The target was a SpoIIAA-like protein from Celeribacter. The site addressed by the nanobody consisted of an acidic loop and an adjoining helical surface bearing both nonpolar and charged side chains.

Target sequence: MTVQTRIIDHGRLIFLRFTGVQTAASVETDIQNVRNLIGFRPDIPELVDLSDIIEDNIDYNGMRRLARIVNDQSLDSDFKKRIALYAPHESTFGSARMFSTLTELEEGNTVSQAFHTPEEALAWLGRPETRFEDLPDYDLIAAE

Starting nanobody: EVQLVESGGGLVQAGGSLRLSCVASGILSYDYPHAWYRQPPGNERDWVATILYDITESADSVKGRFTVSRDNAKNTLYLQMNSLEPEDTATYYCWDKKRKIWGQGTLVTVSS

This is the structural model for those sequences.
Amino acid sequence: MTVQTRIIDHGRLIFLRFTGVQTAASVETDIQNVRNLIGFRPDIPELVDLSDIIEDNIDYNGMRRLARIVNDQSLDSDFKKRIALYAPHESTFGSARMFSTLTELEEGNTVSQAFHTPEEALAWLGRPETRFEDLPDYDLIAAE
Amino acid sequence: EVQLVESGGGLVQAGGSLRLSCVASGILSYDYPHAWYRQPPGNERDWVATILYDITESADSVKGRFTVSRDNAKNTLYLQMNSLEPEDTATYYCWDKKRKIWGQGTLVTVSS
């Protein structure tokens, strides 16, 4: 298992943490399963923790498919869905920025943005916390 | 054994321009990102710009001043650097994400 996915804070935030070696296929499956979460709504913002990725082998076609999947999940939303990508390492940050650009180019109700720090990511999502450890239900995520 | 060789660095006055080249000894894969990074003196490498297919992204600090491009017939990645500032002084590296290889770097020094 190279992803943890959970709706937290009484349905107000979706948290995803990717770890290890990621492929386009593994990430696609994990992202597709987000809409299957109990309590999923298309407008719940997402916080994606990319800090523990060792490497990824995702190419252009993989990124395009991920962007389409993400936008399909938000099509029924009344508001643009926000996805904050926490990518503290420079090796990951550029890829996160490219994914955000591809998401903007695809049809949908999603906007995503990459951040180097938890404070910036949380602030962009409109959250009062400055550390992930302060999120509601974080102890359930950390137990993994 | 693909290698990346950067060139085009040098000393330039603030406000000036440089064009960096990164020549690969093998094919640059269209479907994987190719990027420029830079390492200022005494600091870690920072992401500068990425090209994937014909889509480009760049760091906020260089947006509007630096443009990444490539010529696949020549297996060459370019970085056009305009309106250079002293803060742009760094060793510039190209990065092939598919092969996970760096070039050896080219030094850019921007003087006041």

All structures and binding outcomes described here were computed, and none was measured. Residues are numbered sequentially along each chain, without an antibody numbering scheme.

In the starting model, the binder's CDR2 lay against target Tyr60, Arg97, Met98 and Thr101, while its framework met the helix around target Glu90 and Gly94. CDR1 and CDR3 reached the target loop from Glu55 to Asp59. Each mutant was made from, and compared with, the best design at that point, termed the incumbent.

## Mutant 1: E57L/K100R

The double change E57L/K100R, in CDR2 and CDR3, ranked worse than the starting design. Binder Glu57 had formed a salt bridge with target Arg97 and a hydrogen bond with Thr101, while binder Lys100 had hydrogen-bonded to target Asn57. Leucine cannot make such polar bonds, but the mutant had no reliable pose, and the decline could not be assigned to either change.

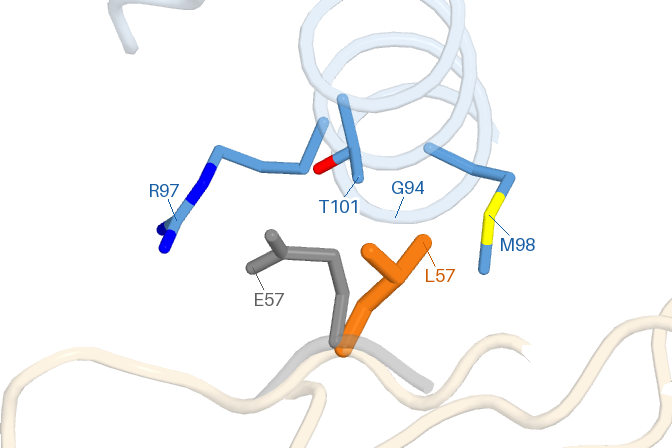
E57L laid onto the earlier pose near target Arg97, Met98 and Thr101, with the old side chain in gray, the new in orange and target residues in blue. Only one of the repeated predictions is pictured each time, with dashes for its possible hydrogen bonds; the discussion ignores those that don't recur across predictions.

## Mutant 2: Y53G/K97N

Y53G/K97N left predicted affinity about the same, and the starting design remained the incumbent. The changes removed a CDR2 ring that had rested on target Tyr60 and a CDR3 charge that had paired with target Asp56. The model could not place the mutant confidently, so the contacts did not explain this tolerance.

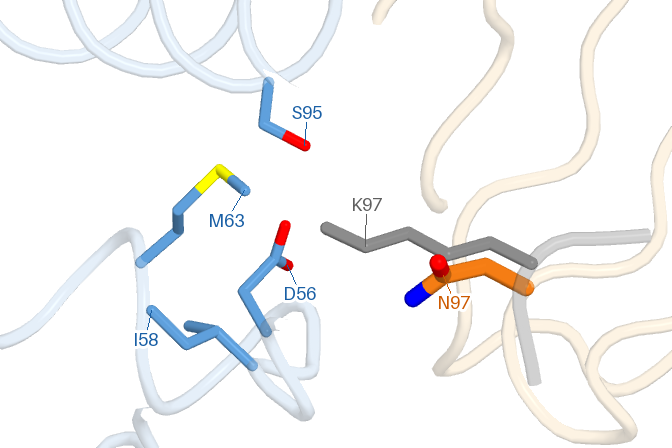
K97N beside target Asp56, Ile58, Met63 and Ser95.

## Mutant 3: Y53K/K97N

Y53K/K97N was predicted to stabilize the complex and became the incumbent. Binder Lys53 lay against target Tyr60, as the tyrosine had. Binder Asn97 only grazed target Asp56 and Ser95, giving up a salt bridge and a hydrogen bond, while binder Trp95 gained contact with target Ser91. This mutant differed from the previous one only at position 53, so lysine was preferred to glycine there, perhaps because its long chain could cover the aromatic ring.

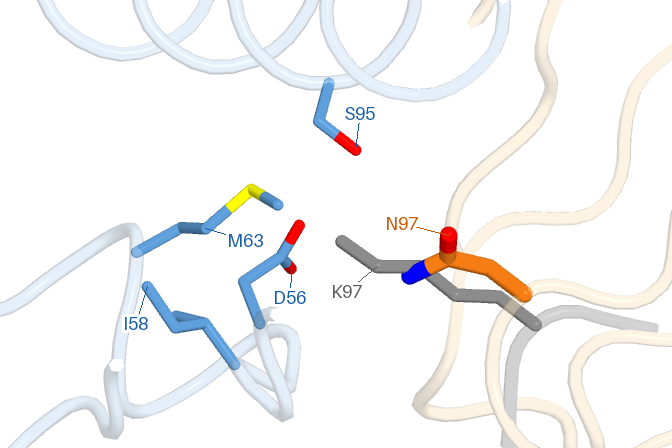
K97N with target Asp56 and Ser95 among the surrounding residues.

## Mutant 4: L52F

With L52F in CDR2, predicted affinity was far lower. Binder Leu52 had fitted among target Tyr60, Met63 and Met98, and no dependable pose emerged for its replacement. Since phenylalanine is also hydrophobic, the likely difficulty was shape, with a broad, rigid ring unable to use the space occupied by leucine.

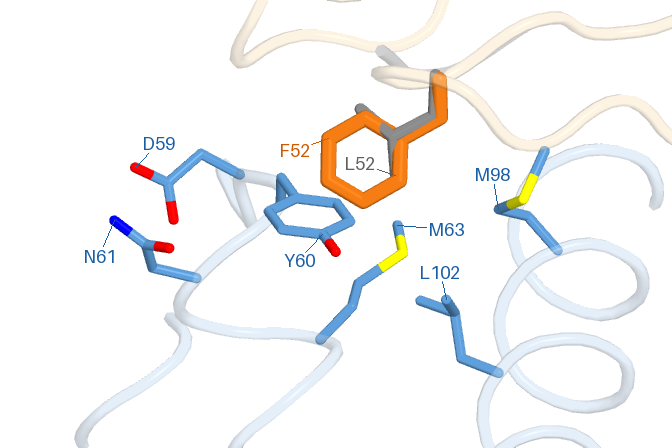
L52F superimposed on the earlier pose, with target Tyr60, Met63, Met98 and Leu102.

## Mutant 5: T50A

The CDR2 change T50A made the nanobody less likely to bind, by the model. Binder Thr50 had touched target Met98, and alanine lacks both its hydroxyl and its branching methyl group. Poorer packing was a plausible cause, although the mutant's position was too uncertain to confirm it.

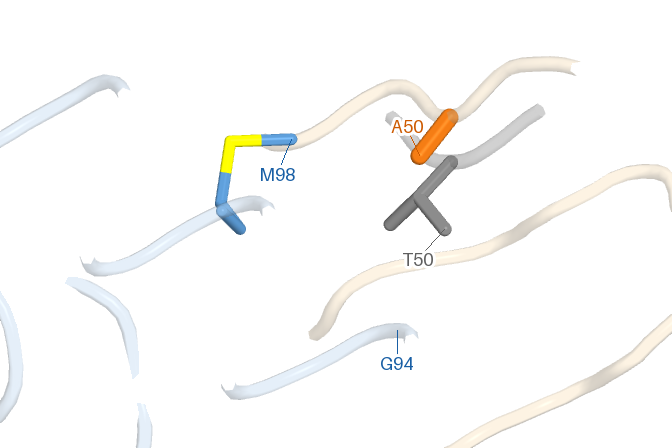
T50A next to target Gly94 and Met98.

## Mutant 6: I55V/K100R

I55V/K100R ranked better, and both changes were carried forward. In CDR2, Val55 kept the isoleucine's contact with target Met98 and added Leu102. In CDR3, Arg100 stayed against target Glu55, replaced a hydrogen bond to the backbone of target Asp56 with a salt bridge to that residue, and hydrogen-bonded to target Ser91. Binder Tyr32 also gained contact with target Ile58. Arginine's broad, charged tip suits an acidic loop, as valine suits a nonpolar patch, so either change could have contributed.

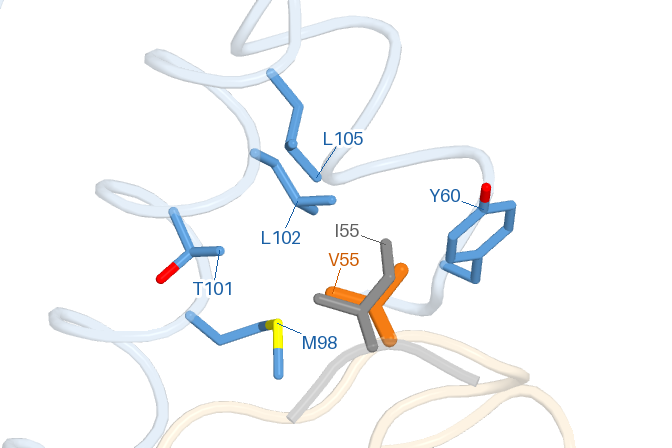
I55V among target Tyr60, Met98, Leu102 and Leu105.

## Mutant 7: I51L/V55P

I51L/V55P, both in CDR2, was predicted to destabilize the complex greatly. Binder Ile51 had made only marginal contact with target Met98, whereas binder Val55 had sat against both Met98 and Leu102 of the target. The mutant yielded no trustworthy pose. Proline restricts the backbone and removes an amide hydrogen, which may have distorted CDR2, but its effect was not separated from that of I51L.

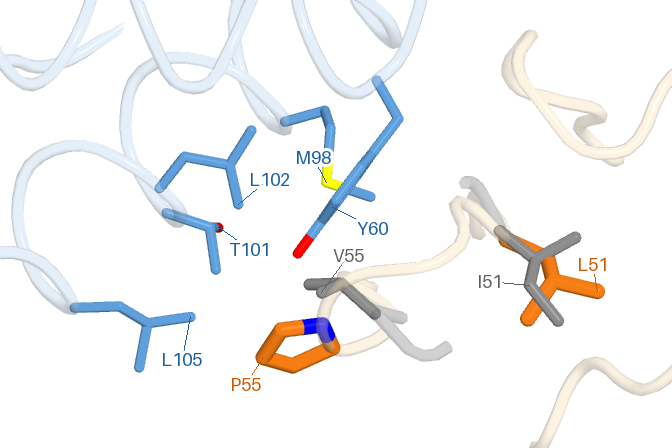
V55P and I51L laid onto the earlier pose, with target Met98, Leu102 and Leu105.

## Mutant 8: Y32F/S58I

Y32F/S58I ranked far worse than the incumbent. In CDR1, Tyr32 had lain along target Asn57, Ile58 and Asp59, and in CDR2 the backbone of Ser58 had hydrogen-bonded to target Arg97. Both changes removed a hydroxyl near polar parts of the site. Neither necessarily abolished those contacts, however, and without a reliable pose the size of the decline went unexplained.

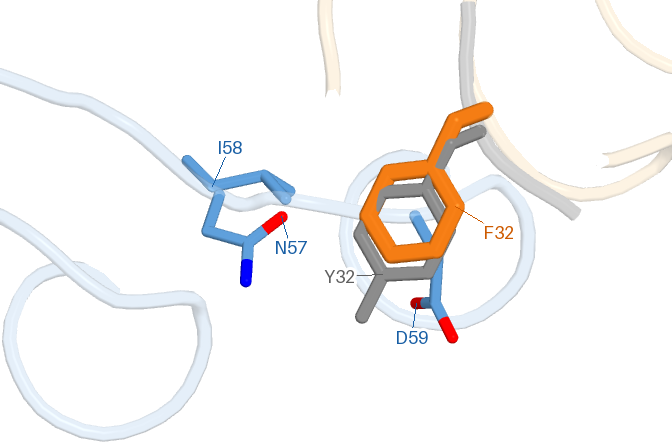
Y32F alongside target Asn57, Ile58 and Asp59.

## Mutant 9: Y32A/L52R

Predicted affinity was much lower for Y32A/L52R, in CDR1 and CDR2. Alanine removed the ring that had rested on the target loop, while arginine brought a long, charged side chain to a position among target Tyr60, Met63 and Met98. A poor fit at binder position 52 would agree with L52F, but either change could have been responsible, and the new contacts could not be determined.

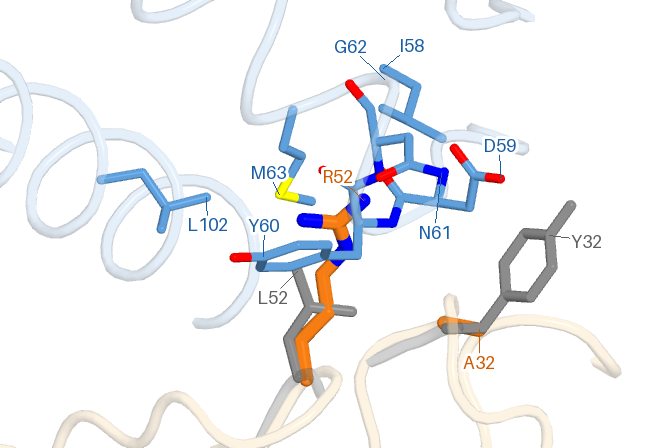
L52R and Y32A overlaid on the earlier pose, with target Ile58, Asp59, Tyr60 and Met63.

## Mutant 10: K53G/S58Y

By the model, the CDR2 mutant K53G/S58Y was far less likely to bind. Glycine removed the side chain that had met target Tyr60, and tyrosine added bulk where the binder's backbone had bonded to target Arg97. No convincing pose was obtained. Both mutants with an enlarged residue 58 had fared badly, but each carried a second change, so a preference for serine remained tentative.

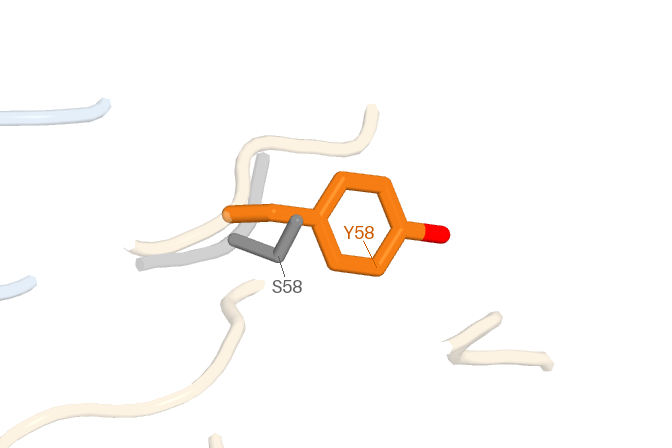
S58Y, with no target residue near enough to be drawn.

## Mutant 11: K53N/R100A

K53N/R100A, in CDR2 and CDR3, was predicted to destabilize the complex severely. Binder Asn53 still reached target Tyr60, but binder Ala100 retained none of the arginine's interactions with target Glu55, Asp56 and Ser91. Binder Trp102 also lost contact with target Glu90. The contacts pointed to the loss of a long, positive side chain at the acidic loop, although a cost from K53N could not be excluded.

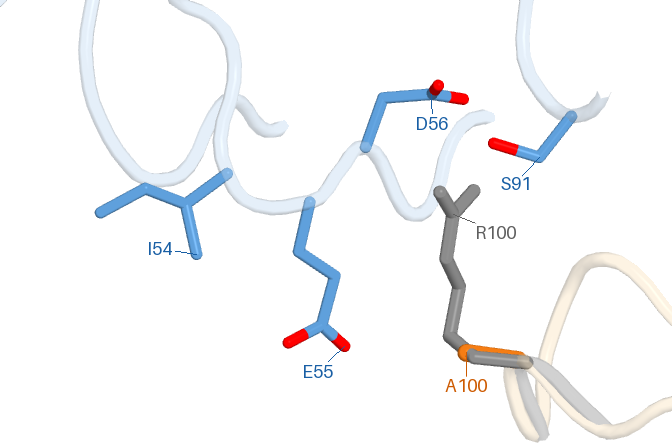
R100A near target Ile54, Glu55, Asp56 and Ser91.

## Mutant 12: E57A

The single CDR2 change E57A gave far higher predicted affinity, and this mutant became the incumbent. Binder Glu57 had made a salt bridge with target Arg97 and a hydrogen bond with Thr101, whereas alanine only brushed those residues and Met98. Nearby, binder Val55 gained contact with target Leu105, and binder Lys63 no longer lay close to the like charge of target Arg97.

A small side chain may have let CDR2 settle more favorably against the helix, outweighing polar bonds that must compete with water. This would also fit the poorer result for the bulkier leucine in E57L/K100R, although that mutant had a different background.

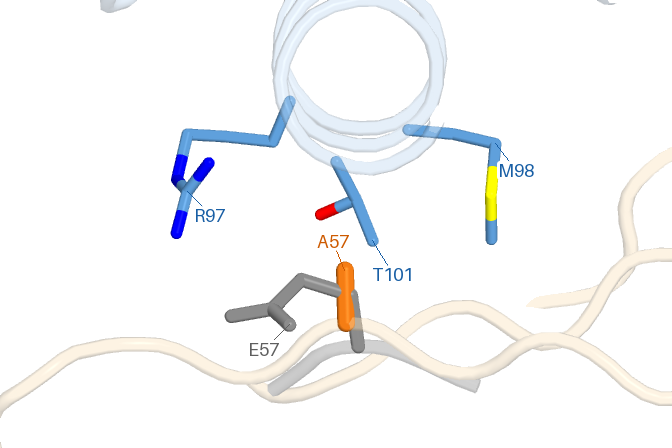
E57A facing target Arg97, Met98 and Thr101.

## Mutant 13: Y32A/T56D

Y32A/T56D, in CDR1 and CDR2, ranked far below the new incumbent. Binder Tyr32 had covered target Ile58 and Asp59, and alanine made no consistent contact in its place. Binder residue 56 remained at the fringe of target Met98 and Thr101. Loss of the aromatic packing was the more visible explanation, but the added negative charge may also have mattered.

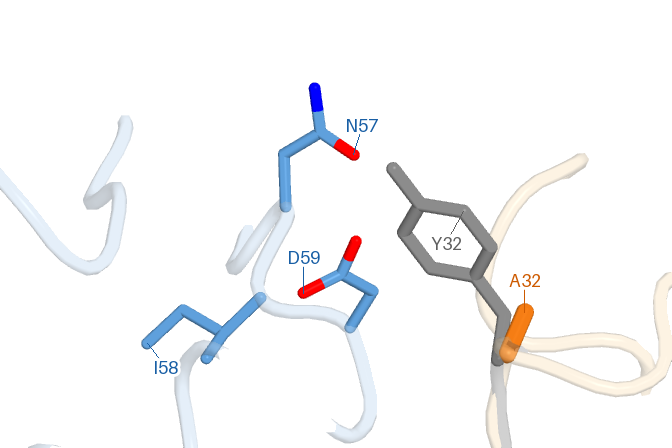
Y32A beside target Asn57, Ile58 and Asp59.

## Mutant 14: K53G

Made alone, K53G in CDR2 lowered predicted affinity. Glycine scarcely reached target Tyr60, against which the lysine had rested. New contacts from binder Val55 to target Tyr60 and from binder Tyr37 to the backbone of target Ser91 did not compensate. Together with mutants 2 and 3, this suggested that lysine offered useful packing or a less flexible backbone.

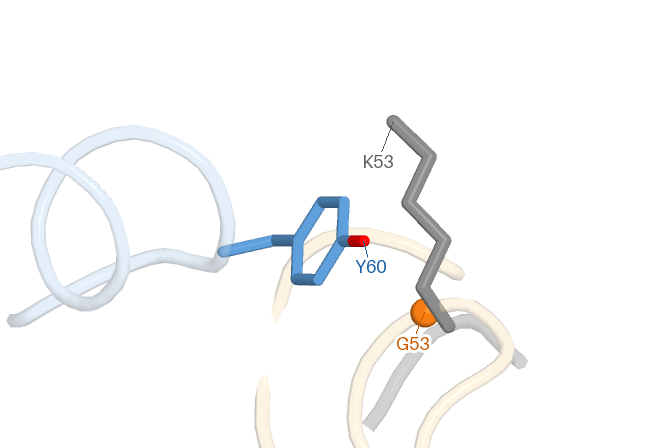
K53G next to target Tyr60.

## Mutant 15: P33L/T56S

P33L/T56S ranked about level with the incumbent and was not retained. In CDR1, Leu33 pressed against target Ser95 and Met98, where proline had made only glancing contacts with the site. In CDR2, Ser56 remained as peripheral as the threonine, and Ala57 gained contact with target Arg97. The extra packing brought no net predicted benefit, for reasons the contacts did not reveal.

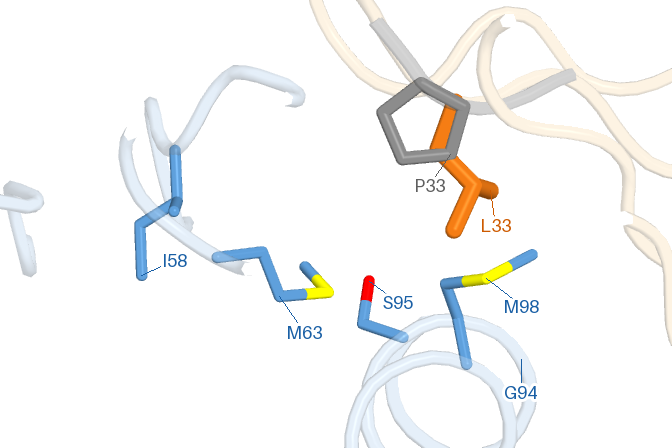
P33L among target Ile58, Met63, Ser95 and Met98.

## Mutant 16: K53R

The CDR2 change K53R left predicted affinity essentially unchanged, so lysine was kept. Arginine likewise lay against target Tyr60, although binder Leu52 lost its contact with target Met63. The two long, positively charged side chains appeared to serve about equally well beside the aromatic ring.

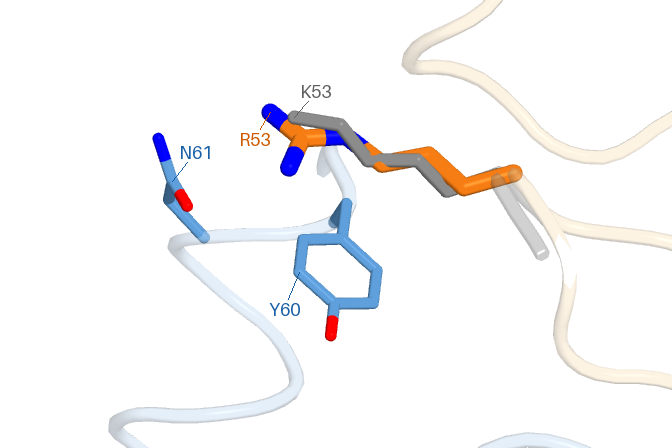
K53R with target Tyr60 and Asn61.

## Mutant 17: T50N

T50N in CDR2 was predicted to destabilize the complex strongly. Asparagine kept the contact with target Met98 and added a hydrogen bond to the backbone of target Gly94. However, binder Val55 lost its contact with Met98, binder Arg45 lost its salt bridge with target Glu90, and binder Asp46 came close to that same negative charge. Taken with T50A, this suggested that threonine's compact, branched shape helped to seat the wider interface.

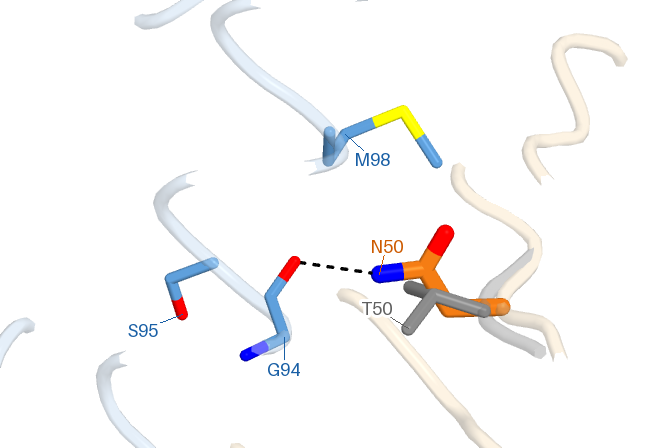
T50N near target Gly94, Ser95 and Met98.

## The final design and the preferences of the site

The best design was mutant 12, which carried Y53K/I55V/E57A/K97N/K100R. It ranked far better than the starting nanobody, and its interface was predicted with confidence.

Final sequence: EVQLVESGGGLVQAGGSLRLSCVASGILSYDYPHAWYRQPPGNERDWVATILKDVTASADSVKGRFTVSRDNAKNTLYLQMNSLEPEDTATYYCWDNKRRIWGQGTLVTVSS

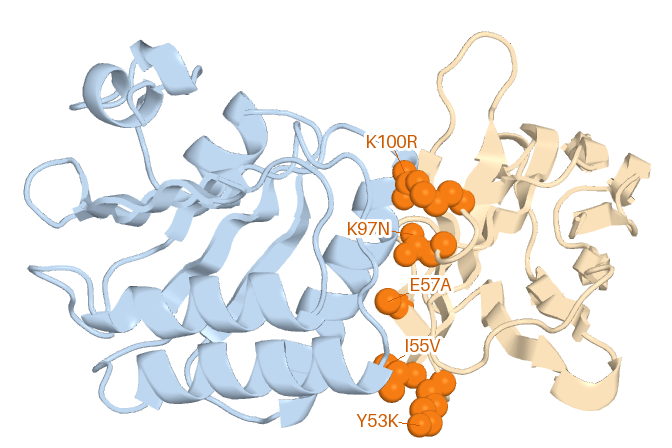
The final complex, with the target in pale blue, the binder in pale orange and the side chains that differ from the start as orange spheres.

The predictions favored a closely fitted CDR2 around target Met98. Binder Thr50, Leu52 and Val55 all touched it, with the leucine extending to target Tyr60 and Met63 and the valine to target Leu102 and Leu105. Lysine or arginine suited binder position 53, against target Tyr60. The clearest gain from a single change came with a small residue, alanine, at binder position 57.

At the acidic loop, the predictions favored keeping binder Tyr32 and Arg100, although neither was tested alone. In the final model, that arginine lay against target Glu55 and bonded to the backbone of target Ile54, while binder Asn97 bonded to target Asp56. Framework residues Tyr37, Arg45, Trp47 and Trp102 met the target helix from Glu90 to Arg97 but were never varied.

The predictions disfavored alanine or asparagine at binder position 50, phenylalanine at 52 and glycine in place of lysine at 53. Arginine at 52, proline at 55 and bulky residues at 58 were suspect, on the evidence of double changes only. Overall, the model appeared to favor side chains that fitted the helical surface over those that merely added a polar bond.